# Reading an antibody interface with thioredoxin

The starting design is an antibody Fv whose VH and VL domains sit against several surface loops of thioredoxin from Buchnera aphidicola, also reaching a helix and a strand. Nothing here comes from an experiment: the structures and all effects on binding are a model's predictions.

Target sequence: MNNNNIIIVTDKNFETLVLEEKKPVLVDFWAPWCNPCKILSPILEEIAQEYIKTIVIAKINVDENPNIAPQYSIRGIPTLLFFKEGNLLGTKVGALSKLELKNFLDTHLNK

Starting design: VH: EVQLVQSGAEVKKPGESLKISCKGSGYIRKTSQIGWVRQMPGKGLEWMGLIYLYSGYTEYSPSFQGQVTISADKSITTAYLQWSSLKASDTAMYYCARLVLRSTRVVDSWGQGTLVTVSS VL: DIVMTQTPLSSPVTLGQPASISCRSSQSLEFSEGIYYLSWLQQRPGQPPRLLIYEASNRYSGVPDRFSGSGAGTDFTLKISRVEAEDVGVYYCMQTLQPPDTFGGGTKVEIK

Folding the sequences together gives this model.
Amino acid sequence: MNNNNIIIVTDKNFETLVLEEKKPVLVDFWAPWCNPCKILSPILEEIAQEYIKTIVIAKINVDENPNIAPQYSIRGIPTLLFFKEGNLLGTKVGALSKLELKNFLDTHLNK
Amino acid sequence: EVQLVQSGAEVKKPGESLKISCKGSGYIRKTSQIGWVRQMPGKGLEWMGLIYLYSGYTEYSPSFQGQVTISADKSITTAYLQWSSLKASDTAMYYCARLVLRSTRVVDSWGQGTLVTVSS
Amino acid sequence: DIVMTQTPLSSPVTLGQPASISCRSSQSLEFSEGIYYLSWLQQRPGQPPRLLIYEASNRYSGVPDRFSGSGAGTDFTLKISRVEAEDVGVYYCMQTLQPPDTFGGGTKVEIK
């Protein structure tokens, strides 16, 4: 679906698509074998639609992209990193409810 | 099935260098890390540090920082533990272990161990 | 560093009787509700360690169901419901929440 609001990030494009992005970016570190990641995925799709004008939602598959997760000390998945203007401002680890995720985002968007 | 096979036992003198290896066989995820653990005779387990096999990033426990070098060759799925100058107090069993992400980071496989004996 | 404290240091047990091993961490090991950065390892005499329990309560593949893990936050327990001769060895808890990864001091299980 070429109008999906969730972008796919890789080792090669992380700088361009996340660090150089003008909007705030929420990055989901995930893998296909990760059951909590599967719970989080539909929540991210809902959030991407609701926040379409304010944030970019990105996903990076850690099984296919081994270089970025070590740089941010990812020790469990799913992990969500919130970037604004190339700066890491927030981290949430584990699957979140939709309400918890909205609270996390709204906290960082009000800065 | 993943197996970690370590290099054989070593008998060395103080001041000598040493590099021991840990080779993974079977499927190894790109997120896999190889850790090194020391067990001194009659003592418990001590975490030394790890390497992310594919990226090359390393972490060292503070007491081992600068004392050993951890490295890897991802093309043959092998991690290494290296001393530039051995001491008698380095006499121990050394294990490698694989760390994987499940939801958390878990040590799920262990090598058979490499006995290093350092004596005059 | 997260300090992992195990008790008892030694647990002599009659064959067929239960054993219980405690591990306390100096800070919470929680990843998410019910999931913790805590593993239990077994080291039989002369052998490398092997994984028994991960994420505090999940039995690893091939581990007999007489082994169970429980606990939350900072307090964790490994139980062996009926000790068998092959269960002799030293048991370690391990945290992987933050570097450096750390082990408990070990608990020796032996037959009396």
């Amino acid at each position: 679906m070429n109008n999906n609001n969730i972008i796919i990030v890789t080792d090669k494009n992380f700088e361009t698509l996340v660090l150089e992005e003008k909007k705030p970016v929420l990055v989901d570190f995930w893998a296909p074998w990760c059951n909590p990641c599967k719970i989080l995925s539909p929540i991210l799709e809902e959030i991407a639609q609701e926040y379409i004008k304010t944030i970019v939602i990105a996903k990076i598959n850690v099984d296919e992209n081994p270089n970025i997760a070590p740089q941010y000390s990812i020790r469990g998945i799913p992990t969500l990193l919130f970037f604004k203007e190339g700066n890491l401002l927030g981290t949430k680890v584990g699957a979140l409810s939709k309400l918890e995720l909205k609270n996390f985002l709204d906290t960082h968007l009000n800065k | 099935e993943v197996q970690l096979v370590q290099s054989g036992a070593e008998v060395k003198k103080p001041g000598e260098s040493l590099k021991i290896s840990c080779k993974g066989s079977g499927y190894i995820r790109k997120t896999s890390q190889i850790g090194w653990v020391r067990q001194m005779p009659g003592k418990g387990l001590e975490w030394m540090g790890l390497i992310y096999l594919y990226s090359g990033y390393t972490e060292y426990s503070p007491s081992f920082q600068g004392q050993v070098t951890i490295s890897a060759d991802k093309s043959i799925t092998t991690a290494y533990l290296q001393w530039s100058s051995l001491k008698a107090s380095d006499t121990a069993m050394y294990y490698c272990a694989r760390l994987v992400l499940r939801s958390t980071r878990v040590v799920d496989s262990w090598g058979q161990g490499t006995l290093v004996t350092v004596s005059s | 560093d997260i300090v992992m404290t195990q008790t008892p240091l030694s647990s002599p047990v009659t064959l067929g009787q239960p054993a219980s091993i405690s591990c306390r961490s100096s800070q919470s090991l929680e990843f998410s509700e019910g999931i913790y950065y805590l593993s239990w390892l077994q080291q039989r005499p002369g052998q490398p360690p092997r994984l028994l329990i991960y994420e505090a309560s999940n039995r690893y593949s091939g581990v007999p169901d007489r082994f169970s893990g429980s606990g939350a936050g900072t307090d964790f327990t490994l139980k062996i419901s009926r000790v068998e001769a092959e269960d002799v060895g030293v048991y370690y808890c391990m945290q992987t929440l933050q570097p450096p990864d750390t082990f408990g001091g070990g608990t020796k299980v032996e037959i009396k």

Numbering is sequential along each chain. Binder residues carry VH or VL, and residues without either label belong to the target.

Much of the interface gathers around the target's Arg75. It forms salt bridges with VH Glu59 and VL Asp101 and hydrogen bonds with VL Tyr37, VL Thr96 and VH Arg105. Nearby, VH Leu101 and VL Phe31 cover largely nonpolar surface around Ile77, whose backbone pairs with that of VH Ser103. CDR-H1 rests on Trp33, Val62 and Pro66, while CDR-H2 lies across Pro66, Asn67, Pro70 and Gln71.

Each variant is compared with the baseline, meaning the best design so far.

## 1. VH Y54F and VL D101Q

Q: VH Tyr54 rests against Pro66, and VL Asp101 pairs with Arg75. What happens when VH Y54F removes a hydroxyl and VL D101Q removes a charge?

A: The modelled interface deteriorates, and the starting design remains the baseline. The variant cannot be placed reliably on the target, so its contacts are unknown. Losing the salt bridge is a plausible cause, although the hydroxyl may also matter.

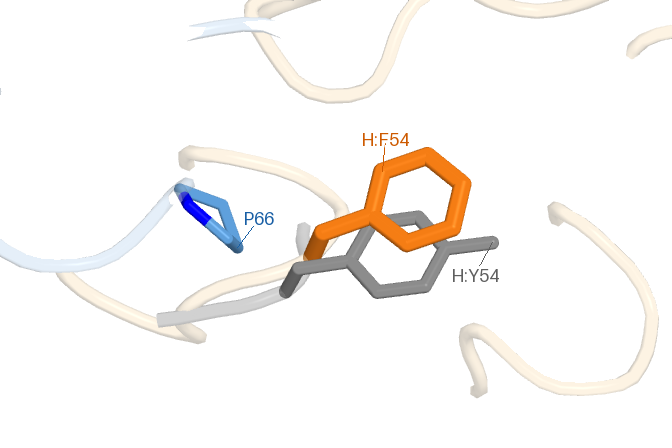
VH Y54F beside Pro66, with the old side chain in gray, the new one in orange and the target in blue. Dashes in these pictures mark polar contacts in a single prediction; the text follows the consensus of the predictions, so the two can differ.

## 2. VH K30V and VL D101Y

Q: VH K30V shortens a side chain that lies on Pro66, while VL D101Y replaces an acidic partner of Arg75 with an aromatic ring. How does the pair fare?

A: The modelled interaction gets much weaker, and neither substitution is kept. Again, no dependable binding arrangement emerges. Both variants lacking VL Asp101 do poorly, which suggests that its charge matters, though each carries a second substitution.

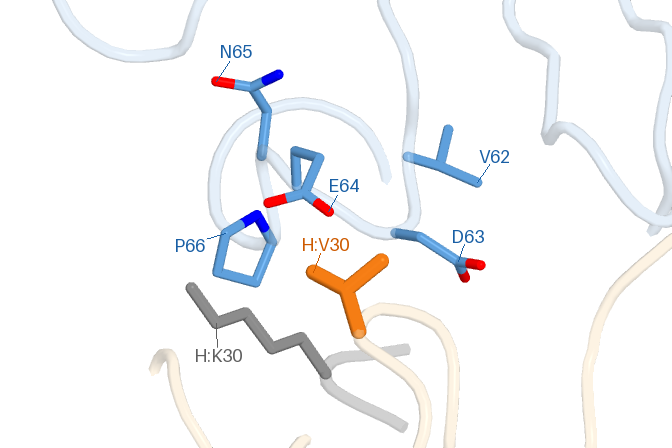
VH K30V near the target stretch from Val62 to Pro66, with the variant laid onto the baseline's pose.

## 3. VL L97K and VL P99A

Q: In CDR-L3, VL Leu97 only grazes Arg75, whereas VL Pro99 sits against it. What follows from VL L97K with VL P99A?

A: Together they improve the modelled interface, and this variant becomes the baseline. VL Lys97 and VL Ala99 both make only marginal contact with Arg75, so the contacts do not explain the gain. Replacing proline might let the loop relax, but neither substitution can be credited alone.

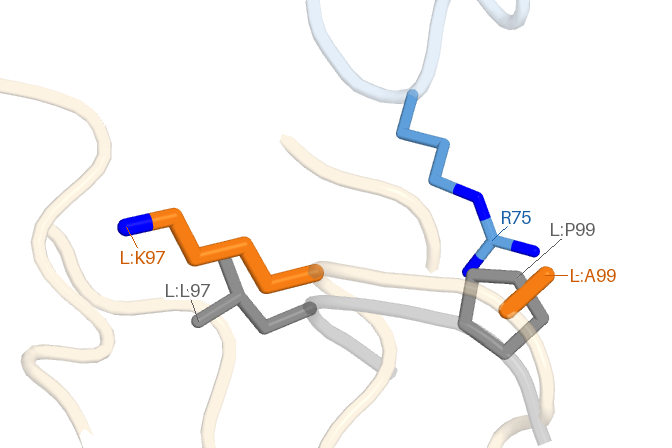
VL L97K and VL P99A near Arg75.

## 4. VH S55L and VH T104Q

Q: VH Ser55 lies against Asn67, and VH Thr104 skims Arg75 and Gly76. What is the effect of enlarging both with VH S55L and VH T104Q?

A: The modelled interface deteriorates sharply, so the baseline stands. VH Leu55 reaches Pro70 as well as Asn67, while VH Gln104 stays peripheral. Elsewhere, VH Thr31 trades Val62 for Pro66. That shift suggests the added bulk disturbs how VH sits, at a cost the extra contact does not repay.

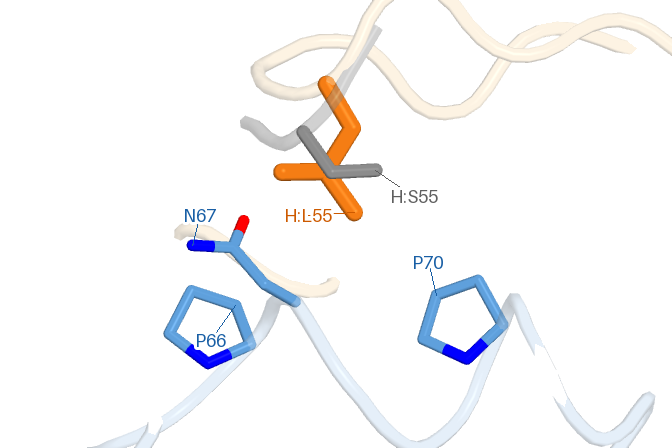
VH S55L with Pro66, Asn67 and Pro70.

## 5. VH Y57A and VH E59Q

Q: In the current baseline, VH Tyr57 leans on Pro70 and VH Glu59 forms a salt bridge with Arg75. What do VH Y57A and VH E59Q do together?

A: The modelled interaction gets weaker, and the pair is dropped. VH Ala57 scarcely reaches Pro70, and VH Gln59 offers Arg75 a hydrogen bond in place of a charge pair. Either loss could account for the result.

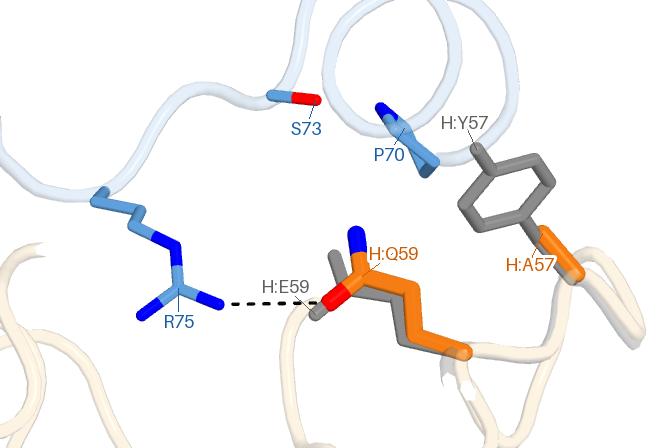
VH Y57A and VH E59Q with Pro70, Ser73 and Arg75.

## 6. VH R102I and VL A99E

Q: VH Arg102 brushes Trp33 and Ile77, and VL Ala99 is at the fringe of Arg75. Does it matter if VH R102I makes the first hydrophobic and VL A99E makes the second acidic?

A: The modelled interface is essentially unchanged, and the baseline stays. Both new side chains remain marginal, and VL Glu99 forms no salt bridge with Arg75. Complementary chemistry probably counts for little when a side chain does not engage its partner.

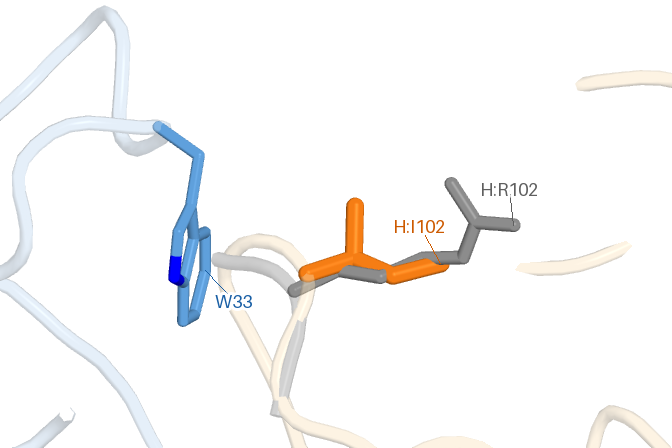
VH R102I near Trp33.

## 7. VH Y57G

Q: VH Y57G, made alone, removes the ring that covers Pro70. How does the design respond?

A: The result is a weaker modelled interaction, so tyrosine is retained. VH Gly57 has no lasting contact with the target, and VH Ser55 also loses its contact with Asn67. The ring likely supplies useful packing against proline, and glycine may loosen CDR-H2 as well.

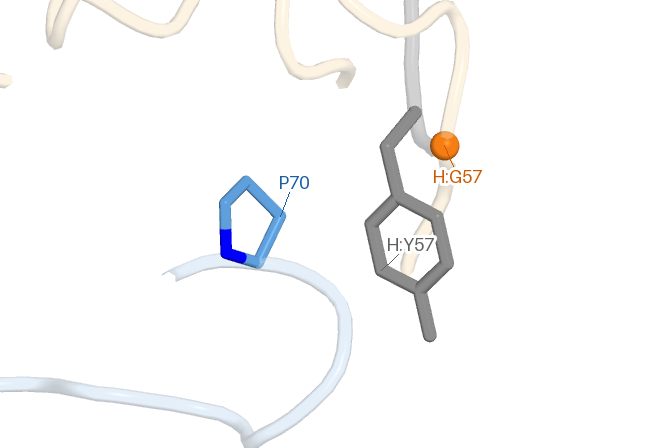
VH Y57G beside Pro70.

## 8. VH L101H and VL F31Q

Q: VH Leu101 nestles among Trp33, Arg75 and Ile77, while VL Phe31 spans Gly76, Ile77, Val93 and Gly94. What comes of the more polar substitutions VH L101H and VL F31Q?

A: The modelled interface deteriorates, and neither is carried forward. VH His101 touches Trp33, Ile74 and Arg75, while VL Gln31 keeps only Val93. Both positions let go of Ile77, so reduced nonpolar cover is a reasonable explanation, though their shares cannot be separated.

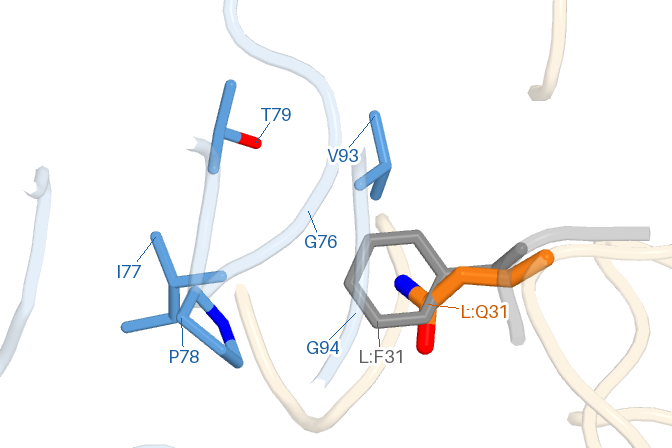
VL F31Q with target residues including Gly76, Ile77, Val93 and Gly94.

## 9. VH L101A and VL Q98Y

Q: VH L101A trims the leucine that meets Trp33, Arg75 and Ile77, and VL Q98Y enlarges a residue that hardly reaches Arg75. Where does this leave the design?

A: The modelled interaction becomes far weaker, and the variant is set aside. VH Ala101 retains only Trp33, and VL Tyr98 remains on the margin. The likeliest reading is that alanine leaves a gap in the interface, although a cost from the tyrosine cannot be excluded.

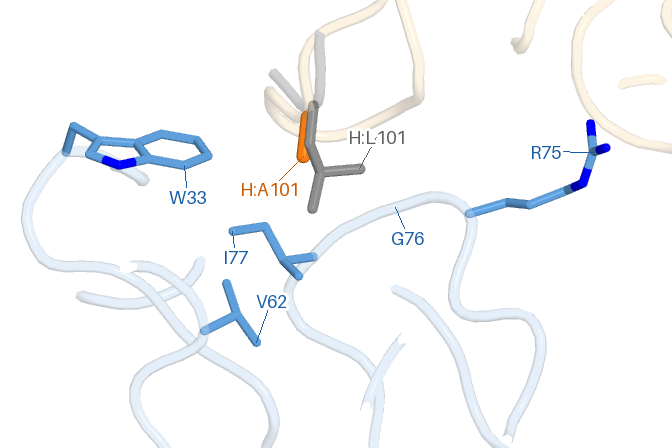
VH L101A among Trp33, Val62, Arg75, Gly76 and Ile77.

## 10. VH L101Y and VL T96W

Q: VH L101Y puts a ring in leucine's place by Trp33, Arg75 and Ile77. VL T96W alters a residue whose backbone hydrogen-bonds to Arg75. What do these larger side chains bring?

A: The modelled interaction holds about level, leaving the baseline in place. VH Tyr101 contacts Trp33, Ile74, Arg75 and Gly76 and hydrogen-bonds to the Ile74 backbone, but gives up Ile77. VL Trp96 preserves the backbone bond, which needs no particular side-chain group. The gains and losses may cancel.

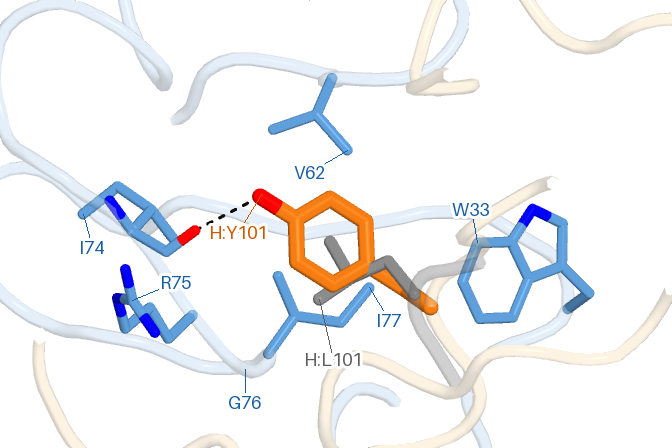
VH L101Y with Trp33, Val62 and the target loop from Ile74 to Ile77.

## 11. VH L101W

Q: What if VH L101W alone places tryptophan where leucine meets Trp33, Arg75 and Ile77?

A: There is little change in the modelled interface, and leucine stays. VH Trp101 keeps Trp33 and Ile77, adds Val62 and Ile74, and loses Arg75. The site appears to accommodate a large ring without rewarding the extra size.

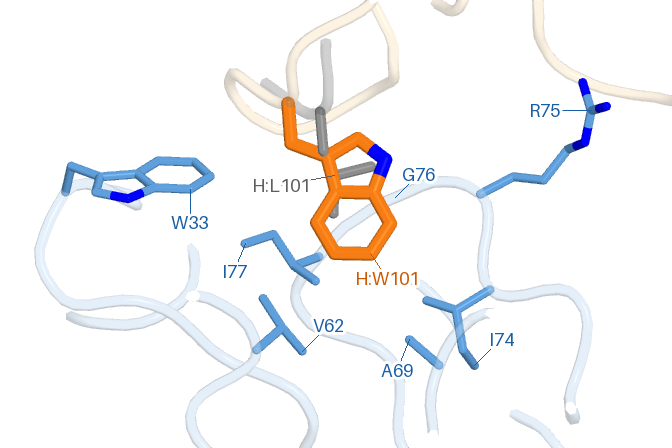
VH L101W with target residues including Trp33, Val62, Ile74, Arg75 and Ile77.

## 12. VH R105E

Q: VH Arg105 lies along Arg75 and shares a backbone hydrogen bond with it, bringing like charges close. What does reversing the charge with VH R105E do?

A: The modelled interaction is about as strong as before, and the substitution is not adopted. VH Glu105 keeps the packing and the backbone bond and adds a salt bridge with Arg75. Since Arg75 already has acidic partners, another may only just repay the cost of taking a carboxylate out of water.

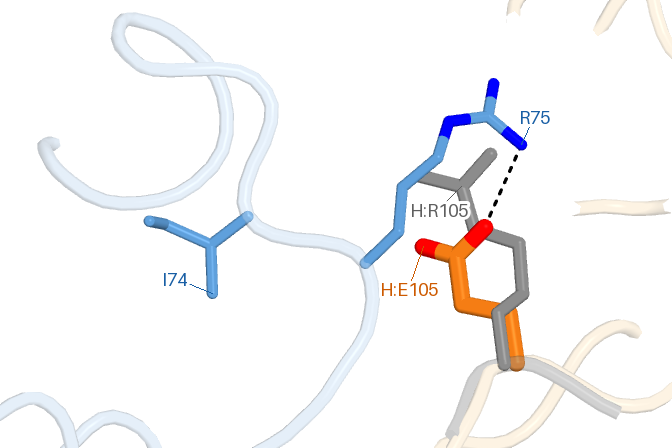
VH R105E beside Ile74 and Arg75.

## 13. VH S32D and VH Y57F

Q: VH Ser32 has no consistent contact with the target, and VH Tyr57 rests on Pro70. How does VH S32D combined with VH Y57F compare?

A: The modelled interface improves, and both substitutions enter the baseline. VH Phe57 still covers Pro70, so the hydroxyl seems dispensable, while VH Asp32 finds no regular partner on the target. The contacts reveal neither the reason for the gain nor which substitution supplies it.

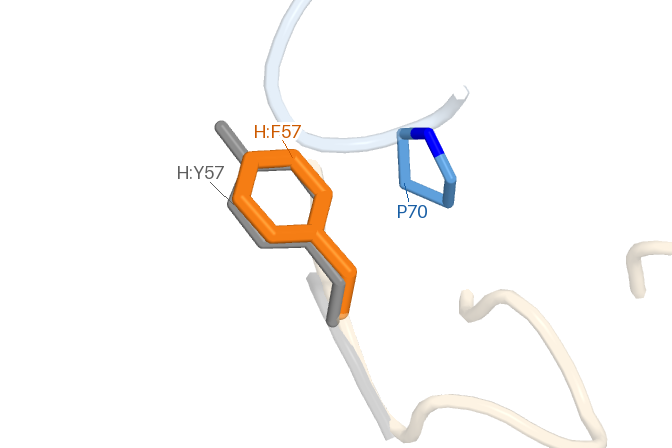
VH Y57F beside Pro70.

## 14. VH R105F

Q: VH R105F puts an uncharged ring in place of the arginine that flanks Arg75 and bonds to its backbone. What is the result?

A: The modelled interaction gets much stronger, making this the new baseline. VH Phe105 lies against Arg75, with both the like-charge pairing and the backbone bond gone. Glutamate also removes the repulsion yet brings no gain, so charge relief alone seems insufficient. The flat ring probably offers the arginine a better packing surface at a lower desolvation cost.

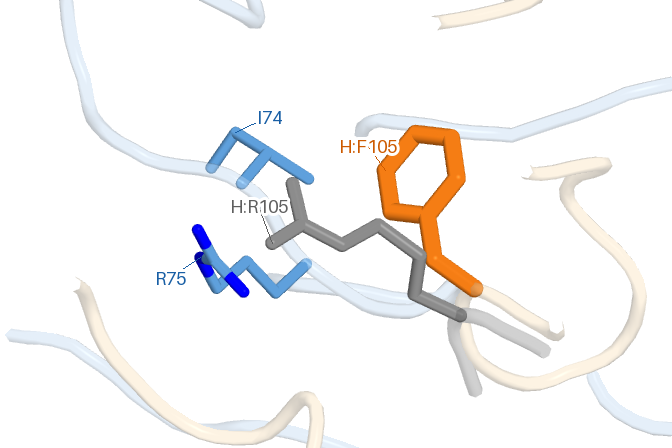
VH R105F beside Ile74 and Arg75.

## What this target wants from a binder

Variant 14 is the best design overall, with a confidently predicted interface that is far better than the starting one. It carries VH S32D, VH Y57F, VH R105F, VL L97K and VL P99A.

Final design: VH: EVQLVQSGAEVKKPGESLKISCKGSGYIRKTDQIGWVRQMPGKGLEWMGLIYLYSGFTEYSPSFQGQVTISADKSITTAYLQWSSLKASDTAMYYCARLVLRSTFVVDSWGQGTLVTVSS VL: DIVMTQTPLSSPVTLGQPASISCRSSQSLEFSEGIYYLSWLQQRPGQPPRLLIYEASNRYSGVPDRFSGSGAGTDFTLKISRVEAEDVGVYYCMQTKQAPDTFGGGTKVEIK

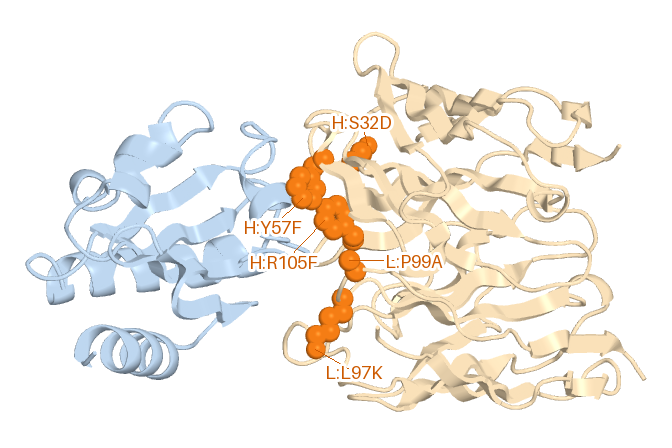
The whole final complex, with the target in pale blue, the binder in pale orange and side chains that differ from the start as orange spheres.

The predictions favor surrounding Arg75 with acids at VH 59 and VL 101 and aromatic rings at VH 105 and VL 37. Of these, phenylalanine at VH 105 has the clearest support. The acids are altered only in paired substitutions, and VL Tyr37 is never varied.

Around Trp33 and Ile77, the predictions favor substantial nonpolar side chains: leucine suffices at VH 101, where large aromatics are tolerated, and phenylalanine appears to suit VL 31. Pro70 is best served by a ring at VH 57, with or without a hydroxyl. Backbone hydrogen bonds from VH Ser103 and VL Thr96 complete the site.

The predictions argue against stripping the ring from VH 57. On the less certain evidence of paired substitutions, they also discourage neutralizing the acids around Arg75, shrinking VH 101, making the cover over Ile77 polar, and adding bulk at VH 55 and VH 104 together.